Mutating a minibinder against a DUF2262 domain-containing protein

A histidine flanked by two aspartates sat in a loop of the target, a DUF2262 domain-containing protein, where the first and third helices of a 67-residue minibinder both reached it. The rest of the site spread across neighbouring strands and loops. All structures and binding effects described here were predicted by computer, and none was observed in an experiment.

Target: MFEEFYEMYEPEEQEVVALINRCIGGGYNNKGGFWQMTVVTLGMVFCDTGKVTTKEERLEWPVTDEERNSDKGWGRFQSEQICRLKIRRMKEEWAQNLMVRPWCISQVVKAHEDCPELQAILDEYHKPVVIQDAVLGELTLDKDHDVFEGEIQWCGKAVLLSLEVNAESKPSWTRARSAAKKLLADCETWDKAMRELAAKELTGLANNWLSQDEENPRNPETDPISEEELARRISMTSLSVTSGGSFTAWFDCDEMFTDHAVTVYGSLKKGLKTANIEG

Starting binder: MSSSDVLDRIAKDLYRKYRHIKGEEARRALLQRYGERMEEAYQRLFGLDITFTPEDMLKVVEEFEKR

Here is the predicted structure of the unmutated complex.
């Protein structure tokens, strides 16, 4: 049943001890007629050499429809589990475009195993990374997503701040913080421009949505949503900023687009670019 | 950027947007779009026809939230 999956992998097994991070896959392979599951690791020890890696590895295995939501599929591994596995490397002809050459899991040898080297990696992973920024406040690193999280006052309103960074590059942290500070320093000007762009690009769409809402007593032919009204009604909830100086502002739409968010994208270098609905 | 980085980037981008969206309808639409992006990436990178439903992509998001 799974022969087409395993043919992508070398027949030679290697034994490892793996520190599981998270399951990230559970897609259906239409050709083979099976579900294809993926976990990634925080660390792995290659038992034949004793080599320890902190490089994220991808480990894959197939399951049936019945197995996908069971302890053989999504439930097969828990986050931070240290387990002994037999794995097989993907064949070169399948992997030639990949930076990370994945493995398949041929056997779970031991579901739980003490491994000091992997425990040390896990302990380091759990050490919080927090920055106290004089302007932006407290920023906490989400290591899984390469994002610092915080909260700022934007035009007198508390909004969530996300700094998209390279967690392994402190210069990228500095650049994202600098970009966020520049936006915040001129927040009234940016906020007005963001609302005006969203209104310019999305008011027509808001009226189209209104016209299709038969339960709303407001008639867009006689009482349309104006650009001024849309700009007034949206409210920023969060701001995401990259180390390159680009950003996305997220606005609640006051139900003009049901539960969708309004986004405004731009950069410090080029200014505001587009507004969209997200969802 | 490698092929593996592309797949990982799609999953991270999904989560980065998902947490900013509170509405269930909007979240489902987002999950649908990112399932399609994942399908396209698998086809391009491996020649594999793999389907990712909104429910599959929700599981991906839920795995991040367990941490």
């Amino acid at each position: 049943m799974f022969e087409e999956f395993y043919e992508m992998y070398e027949p030679e097994e290697q034994e490892v001890v793996a520190l599981i991070n998270r399951c990230i896959g559970g897609g259906y392979n239409n050709k083979g007629g099976f579900w294809q599951m993926t976990v990634v690791t925080l660390g792995m020890v290659f038992c034949d050499t004793g080599k320890v890696t902190t490089k994220e590895e991808r480990l894959e295995w197939p399951v049936t429809d019945e197995e996908r939501n069971s302890d053989k599929g999504w439930g097969r591994f828990q986050s931070e589990q240290i387990c002994r596995l037999k794995i097989r490397r993907m064949k070169e002809e399948w992997a030639q475009n990949l930076m990370v050459r994945p493995w398949c899991i041929s056997q779970v040898v031991k579901a739980h195993e003490d491994c000091p080297e992997l425990q040390a990696i896990l302990d380091e992973y759990h050490k919080p990374v927090v920055i106290q920024d004089a302007v932006l406040g407290e920023l906490t690193l989400d290591k899984d997503h390469d994002v610092f999280e915080g909260e700022i006052q934007w035009c007198g309103k508390a909004v969530l701040l996300s700094l998209e960074v390279n967690a392994e590059s402190k210069p990228s942290w500095t650049r994202a913080r600098s970009a966020a500070k520049k936006l915040l320093a001129d927040c009234e000007t940016w906020d007005k421009a963001m609302r005006e762009l969203a209104a310019k690009e999305l008011t027509g769409l808001a009226n189209n949505w209104l016209s299709q809402d038969e339960e709303n007593p407001r008639n867009p032919e006689t009482d349309p949503i104006s650009e001024e009204e849309l700009a007034r009604r949206i409210s920023m909830t969060s701001l995401s900023v990259t180390s390159g100086g680009s950003f996305t502002a997220w606005f609640d739409c006051d139900e003009m687009f049901t539960d969708h968010a309004v986004t405004v994208y731009g950069s410090l270098k080029k200014g505001l670019k587009t507004a969209n609905i997200e969802g | 950027m490698s092929s593996s980085d592309v797949l990982d980037r799609i999953a991270k981008d999904l989560y980065r947007k998902y947490r900013h969206i509170k509405g269930e309808e909007a979240r489902r639409a987002l999950l649908q779009r990112y399932g399609e992006r994942m399908e396209e990436a698998y086809q391009r990178l491996f020649g594999l026809d793999i389907t990712f439903t909104p429910e599959d992509m929700l599981k991906v998001v839920e795995e991040f939230e367990k941490r």

Each mutant was built on the reference, meaning the best design so far, and compared with it. All mutations were in the binder.

K59E/E63Q/R67K made predicted binding much stronger. In helix 3, E59 still lay against target W74, and Q63 against target C23 and W74. At the binder's C-terminus, K67 kept the arginine's salt bridge to target D144 and added hydrogen bonds to target N21 and Y125. The lysine may have fitted this polar spot better, although the three mutations could not be separated. All were carried into the new reference.

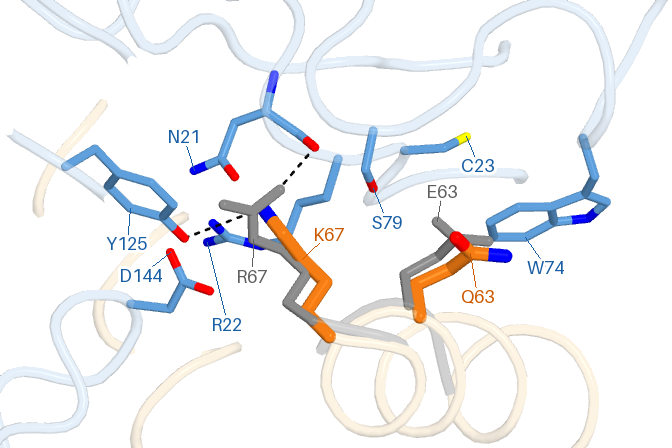
R67K and E63Q near target N21, C23, W74, Y125 and D144, with old side chains gray, new ones orange and target residues blue. These views use one predicted model apiece and draw its polar contacts as dashes; the description keeps to bonds found in a majority of the models.

With K17Q/Q63E/K67R, predicted affinity fell sharply. Q17 stayed against target W250, and E63 kept the glutamine's neighbours. R67, however, only grazed the target, losing the lysine's hydrogen bonds and salt bridge. That agreed with a preference for lysine at 67, but the other mutations may have contributed.

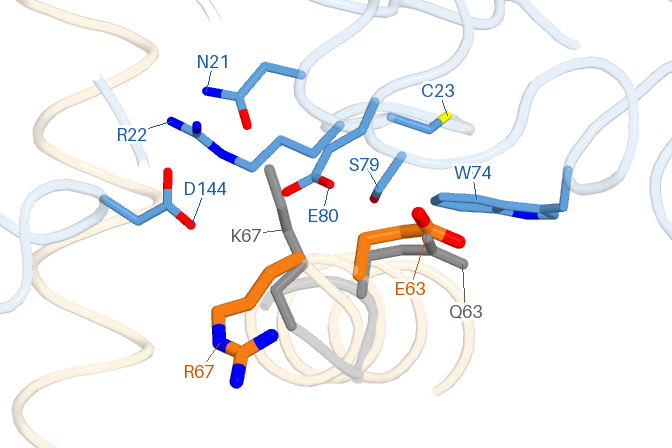
K67R and Q63E beside target N21, C23, W74 and D144.

G23N ranked better. The glycine, in the loop after helix 1, had hardly reached target D259. The asparagine packed against and hydrogen-bonded to target D259 and H260. Its amide, which can both donate and accept hydrogen bonds, probably suited this polar loop. Some hydrogen bonds were lost elsewhere, while binder D5 gained a salt bridge to target R58. N23 joined the reference.

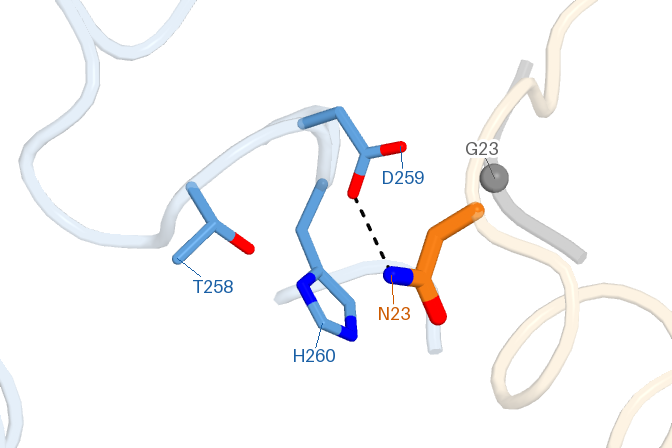
G23N next to target T258, D259 and H260.

Y42L was predicted to diminish binding greatly. The tyrosine in helix 2 had hydrogen-bonded to target R58 and E60, whereas leucine made no lasting contact. Binder L7 also came away from target R58. The tyrosine's reach and hydroxyl appeared to be what these charged strand residues required.

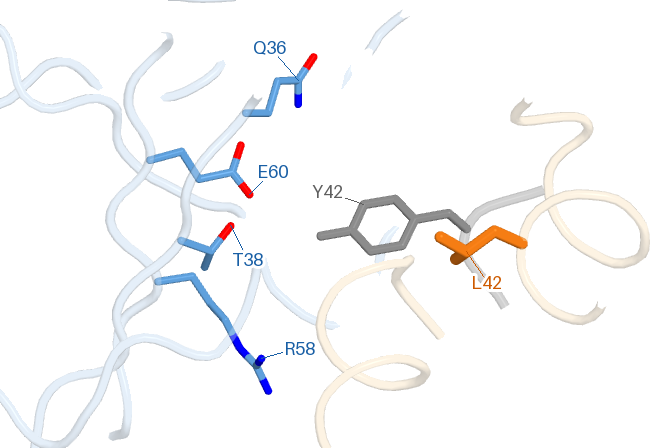
Y42L facing target Q36, T38, R58 and E60.

The D5F/N23F/F64L mutant ranked far worse. It could not be placed on the target with confidence, so its contacts were unknown. In the reference, D5 had paired with target R58, N23 had bonded to target D259 and H260, and F64 had rested on target R22 and H145. Replacing two polar partners with phenylalanines was a plausible cause.

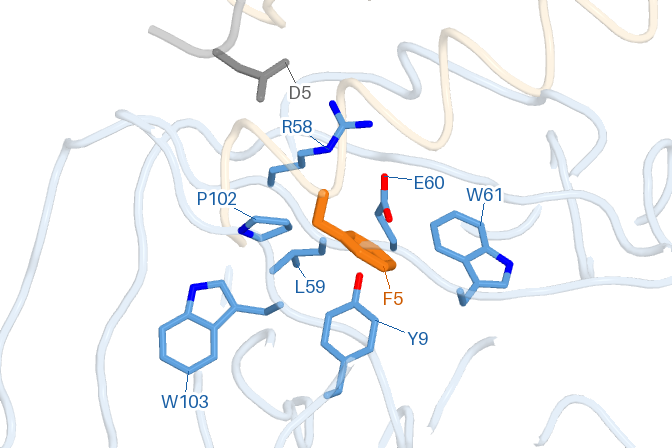
D5F near target R58, E60 and P102, with the mutant laid onto the earlier design's pose.

For L45I/F46L/K67F, the modelled interface deteriorated markedly. I45 and L46 both settled on target L98, but the packing of F46 on target M90 and P102 was gone. F67 merely brushed target S79 and D144, and its ring could supply neither the salt bridge to D144 nor the hydrogen bond to target N21. Either loss could have been costly.

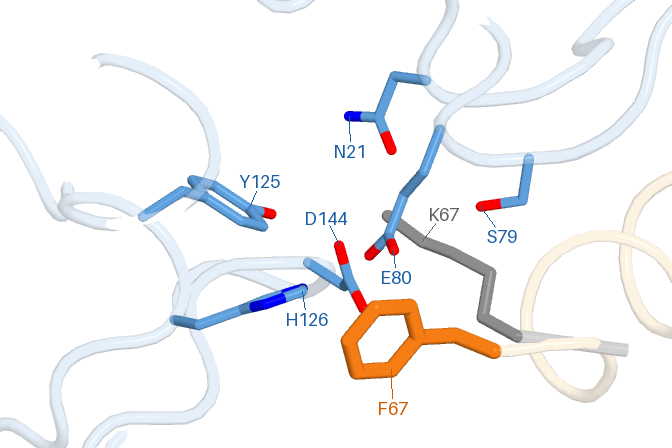
K67F among target N21, S79, E80 and D144.

K17L left predicted binding much weaker. Leucine packed on target W250 as lysine had, and the small shifts elsewhere did not clearly explain the result. Glutamine had also held this contact in a much poorer mutant, so the positive charge may have mattered, perhaps through attraction to the indole ring or the acidic surroundings.

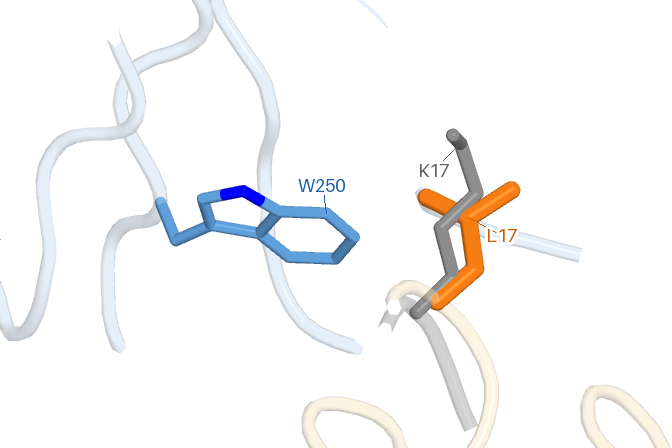
K17L against target W250.

T51R/V60L/Q63F brought a large fall in predicted affinity. R51 preserved the backbone pairing with target Y28 but lost the threonine's hydrogen bond to target N30. L60 remained on target I24, while F63 exchanged target W74 for R22 and kept C23. All three side chains were larger and may have fitted less well, but none could be singled out.

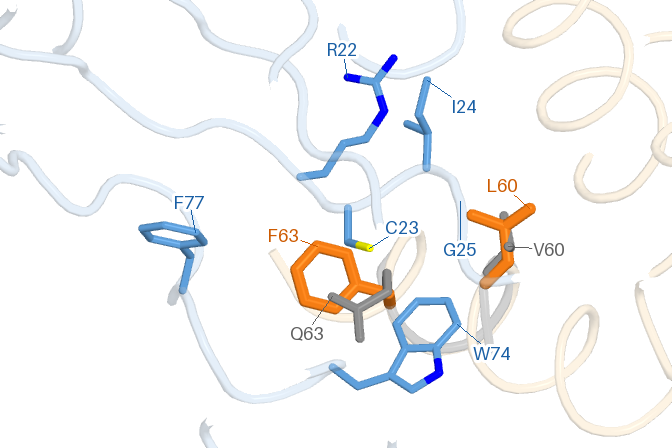
Q63F and V60L near target R22, C23, I24 and W74.

Predicted binding was far weaker for K12F/R19Y/Y42H. F12 packed on target H145 and V147 but gave up the salt bridge to target D146. Y19 lost the salt bridge to target E149 and found no stable partner. H42, like the earlier leucine, failed to engage target R58 and E60. The new aromatic packing apparently did not make up for the lost polar bonds.

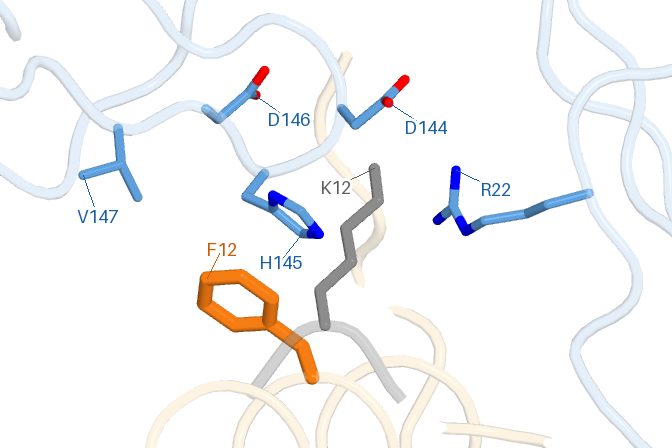
K12F beside target H145, D146 and V147.

D13N/L48F/E59F ranked much worse. No reliable binding arrangement emerged, which left the cause open. D13 had been close to the like-charged target E164, L48 had touched target M8 and W94, and E59 had lain on target W74. Any relief from neutralizing D13 may have been outweighed by the two bulky rings.

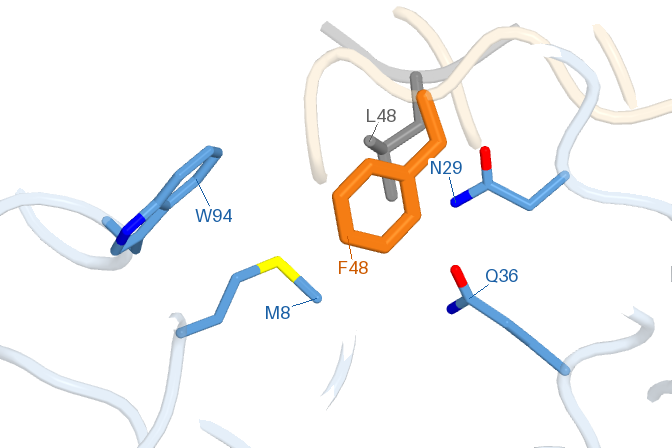
L48F near target M8, N29, Q36 and W94.

L7P/E59K/F64L was predicted to boost binding. P7 kept the contact with target R58 and sat near the start of helix 1, where proline is generally tolerated. K59, the original residue, still packed on target W74. L64 retained target R22 and H145 and added a hydrogen bond from its backbone to H145, perhaps because a smaller side chain allowed a closer approach. The gain could not be assigned to one mutation, though it showed that neither E59 nor F64 was essential. All three entered the reference.

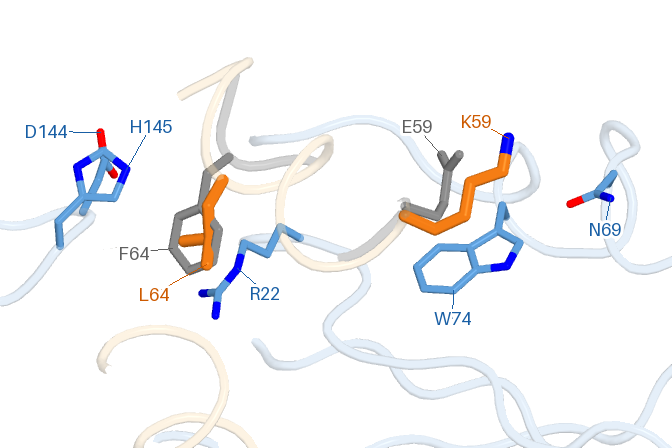
F64L and E59K with target R22, W74 and H145.

Predicted affinity fell with N23R/E55A/K67S. R23 touched target H260 but lacked the asparagine's hydrogen bonds. A55 dropped only a faint contact with target R68. S67 hydrogen-bonded to target R22, but lost the bonds to target N21 and S79 and the salt bridge to D144. The losses at binder positions 23 and 67 were the likelier causes.

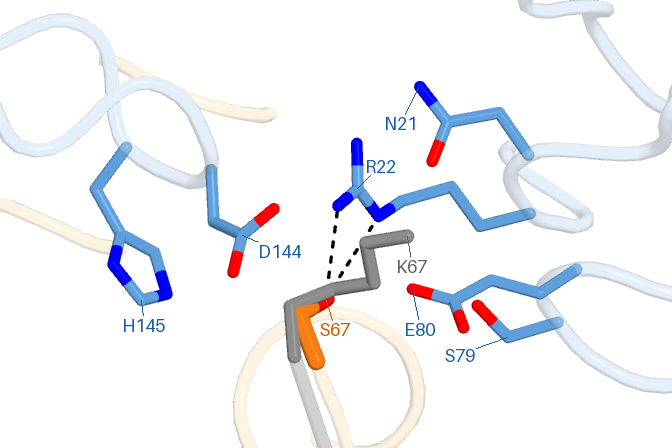
K67S near target N21, R22, S79 and D144.

P7F left the ranking essentially unchanged. Phenylalanine rested on target R58, as proline and leucine had, and contacts elsewhere were both gained and lost. The position seemed to accept nonpolar side chains of quite different shapes. The reference kept P7.

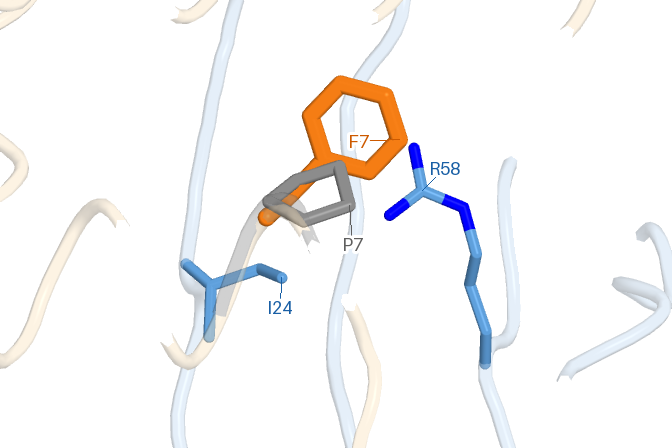
P7F beside target I24 and R58.

The modelled interface deteriorated severely with R9W/R16A/L48G. Position 9 had no persistent contact before or after, and G48 lost the leucine's packing on target M8. R16 had formed a salt bridge to target E164, hydrogen-bonded to the backbone of target H145 and lain against target V147. Alanine did none of this, which made it the leading suspect, though it was never tried alone.

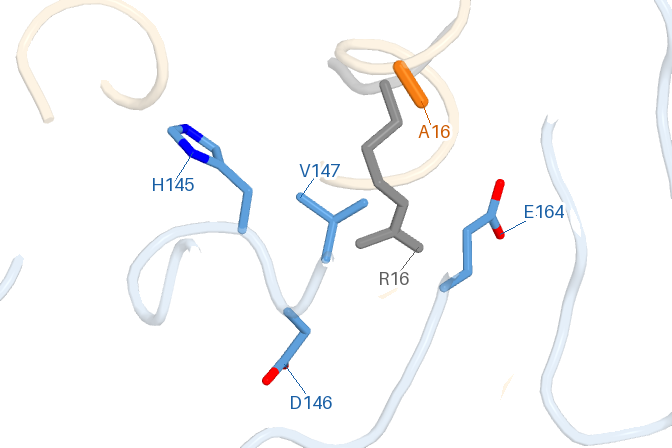
R16A facing target H145, D146, V147 and E164.

The best design overall was the reference established by L7P/E59K/F64L. It differed from the start by L7P/G23N/E63Q/F64L/R67K, ranked far better, and had a confidently predicted interface.

Final binder: MSSSDVPDRIAKDLYRKYRHIKNEEARRALLQRYGERMEEAYQRLFGLDITFTPEDMLKVVEQLEKK

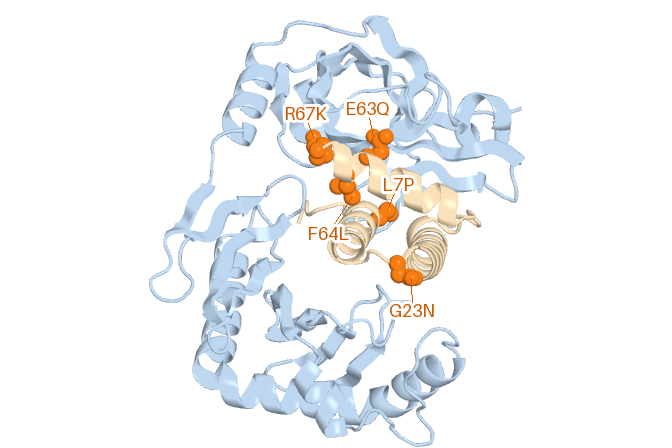
The final complex, with the target pale blue, the binder pale orange and the side chains that differ from the start as orange spheres.

Against this target, the predictions favored a binder that met charged and polar residues with matching partners. The clearest evidence came from single mutations, which supported asparagine at 23 for target D259 and H260, tyrosine at 42 for target R58, and lysine at 17 for target W250. Combined mutations suggested keeping binder K12, R16, R19 and K67 opposite target D146, E164, E149 and D144, respectively, and binder D5 opposite target R58.

Around these, the best model paired the backbone of binder D49 and T51 with target N30 and Y28, placed binder F46 and L48 on hydrophobic target residues, and set binder Q63 and L64 against target W74 and H145, respectively. Binder position 7 tolerated varied nonpolar residues, and 59 either charge. The predictions argued against leucine at 17 or 42, against shortening R16 or K67, and against trading salt bridges or hydrogen bonds for aromatic bulk.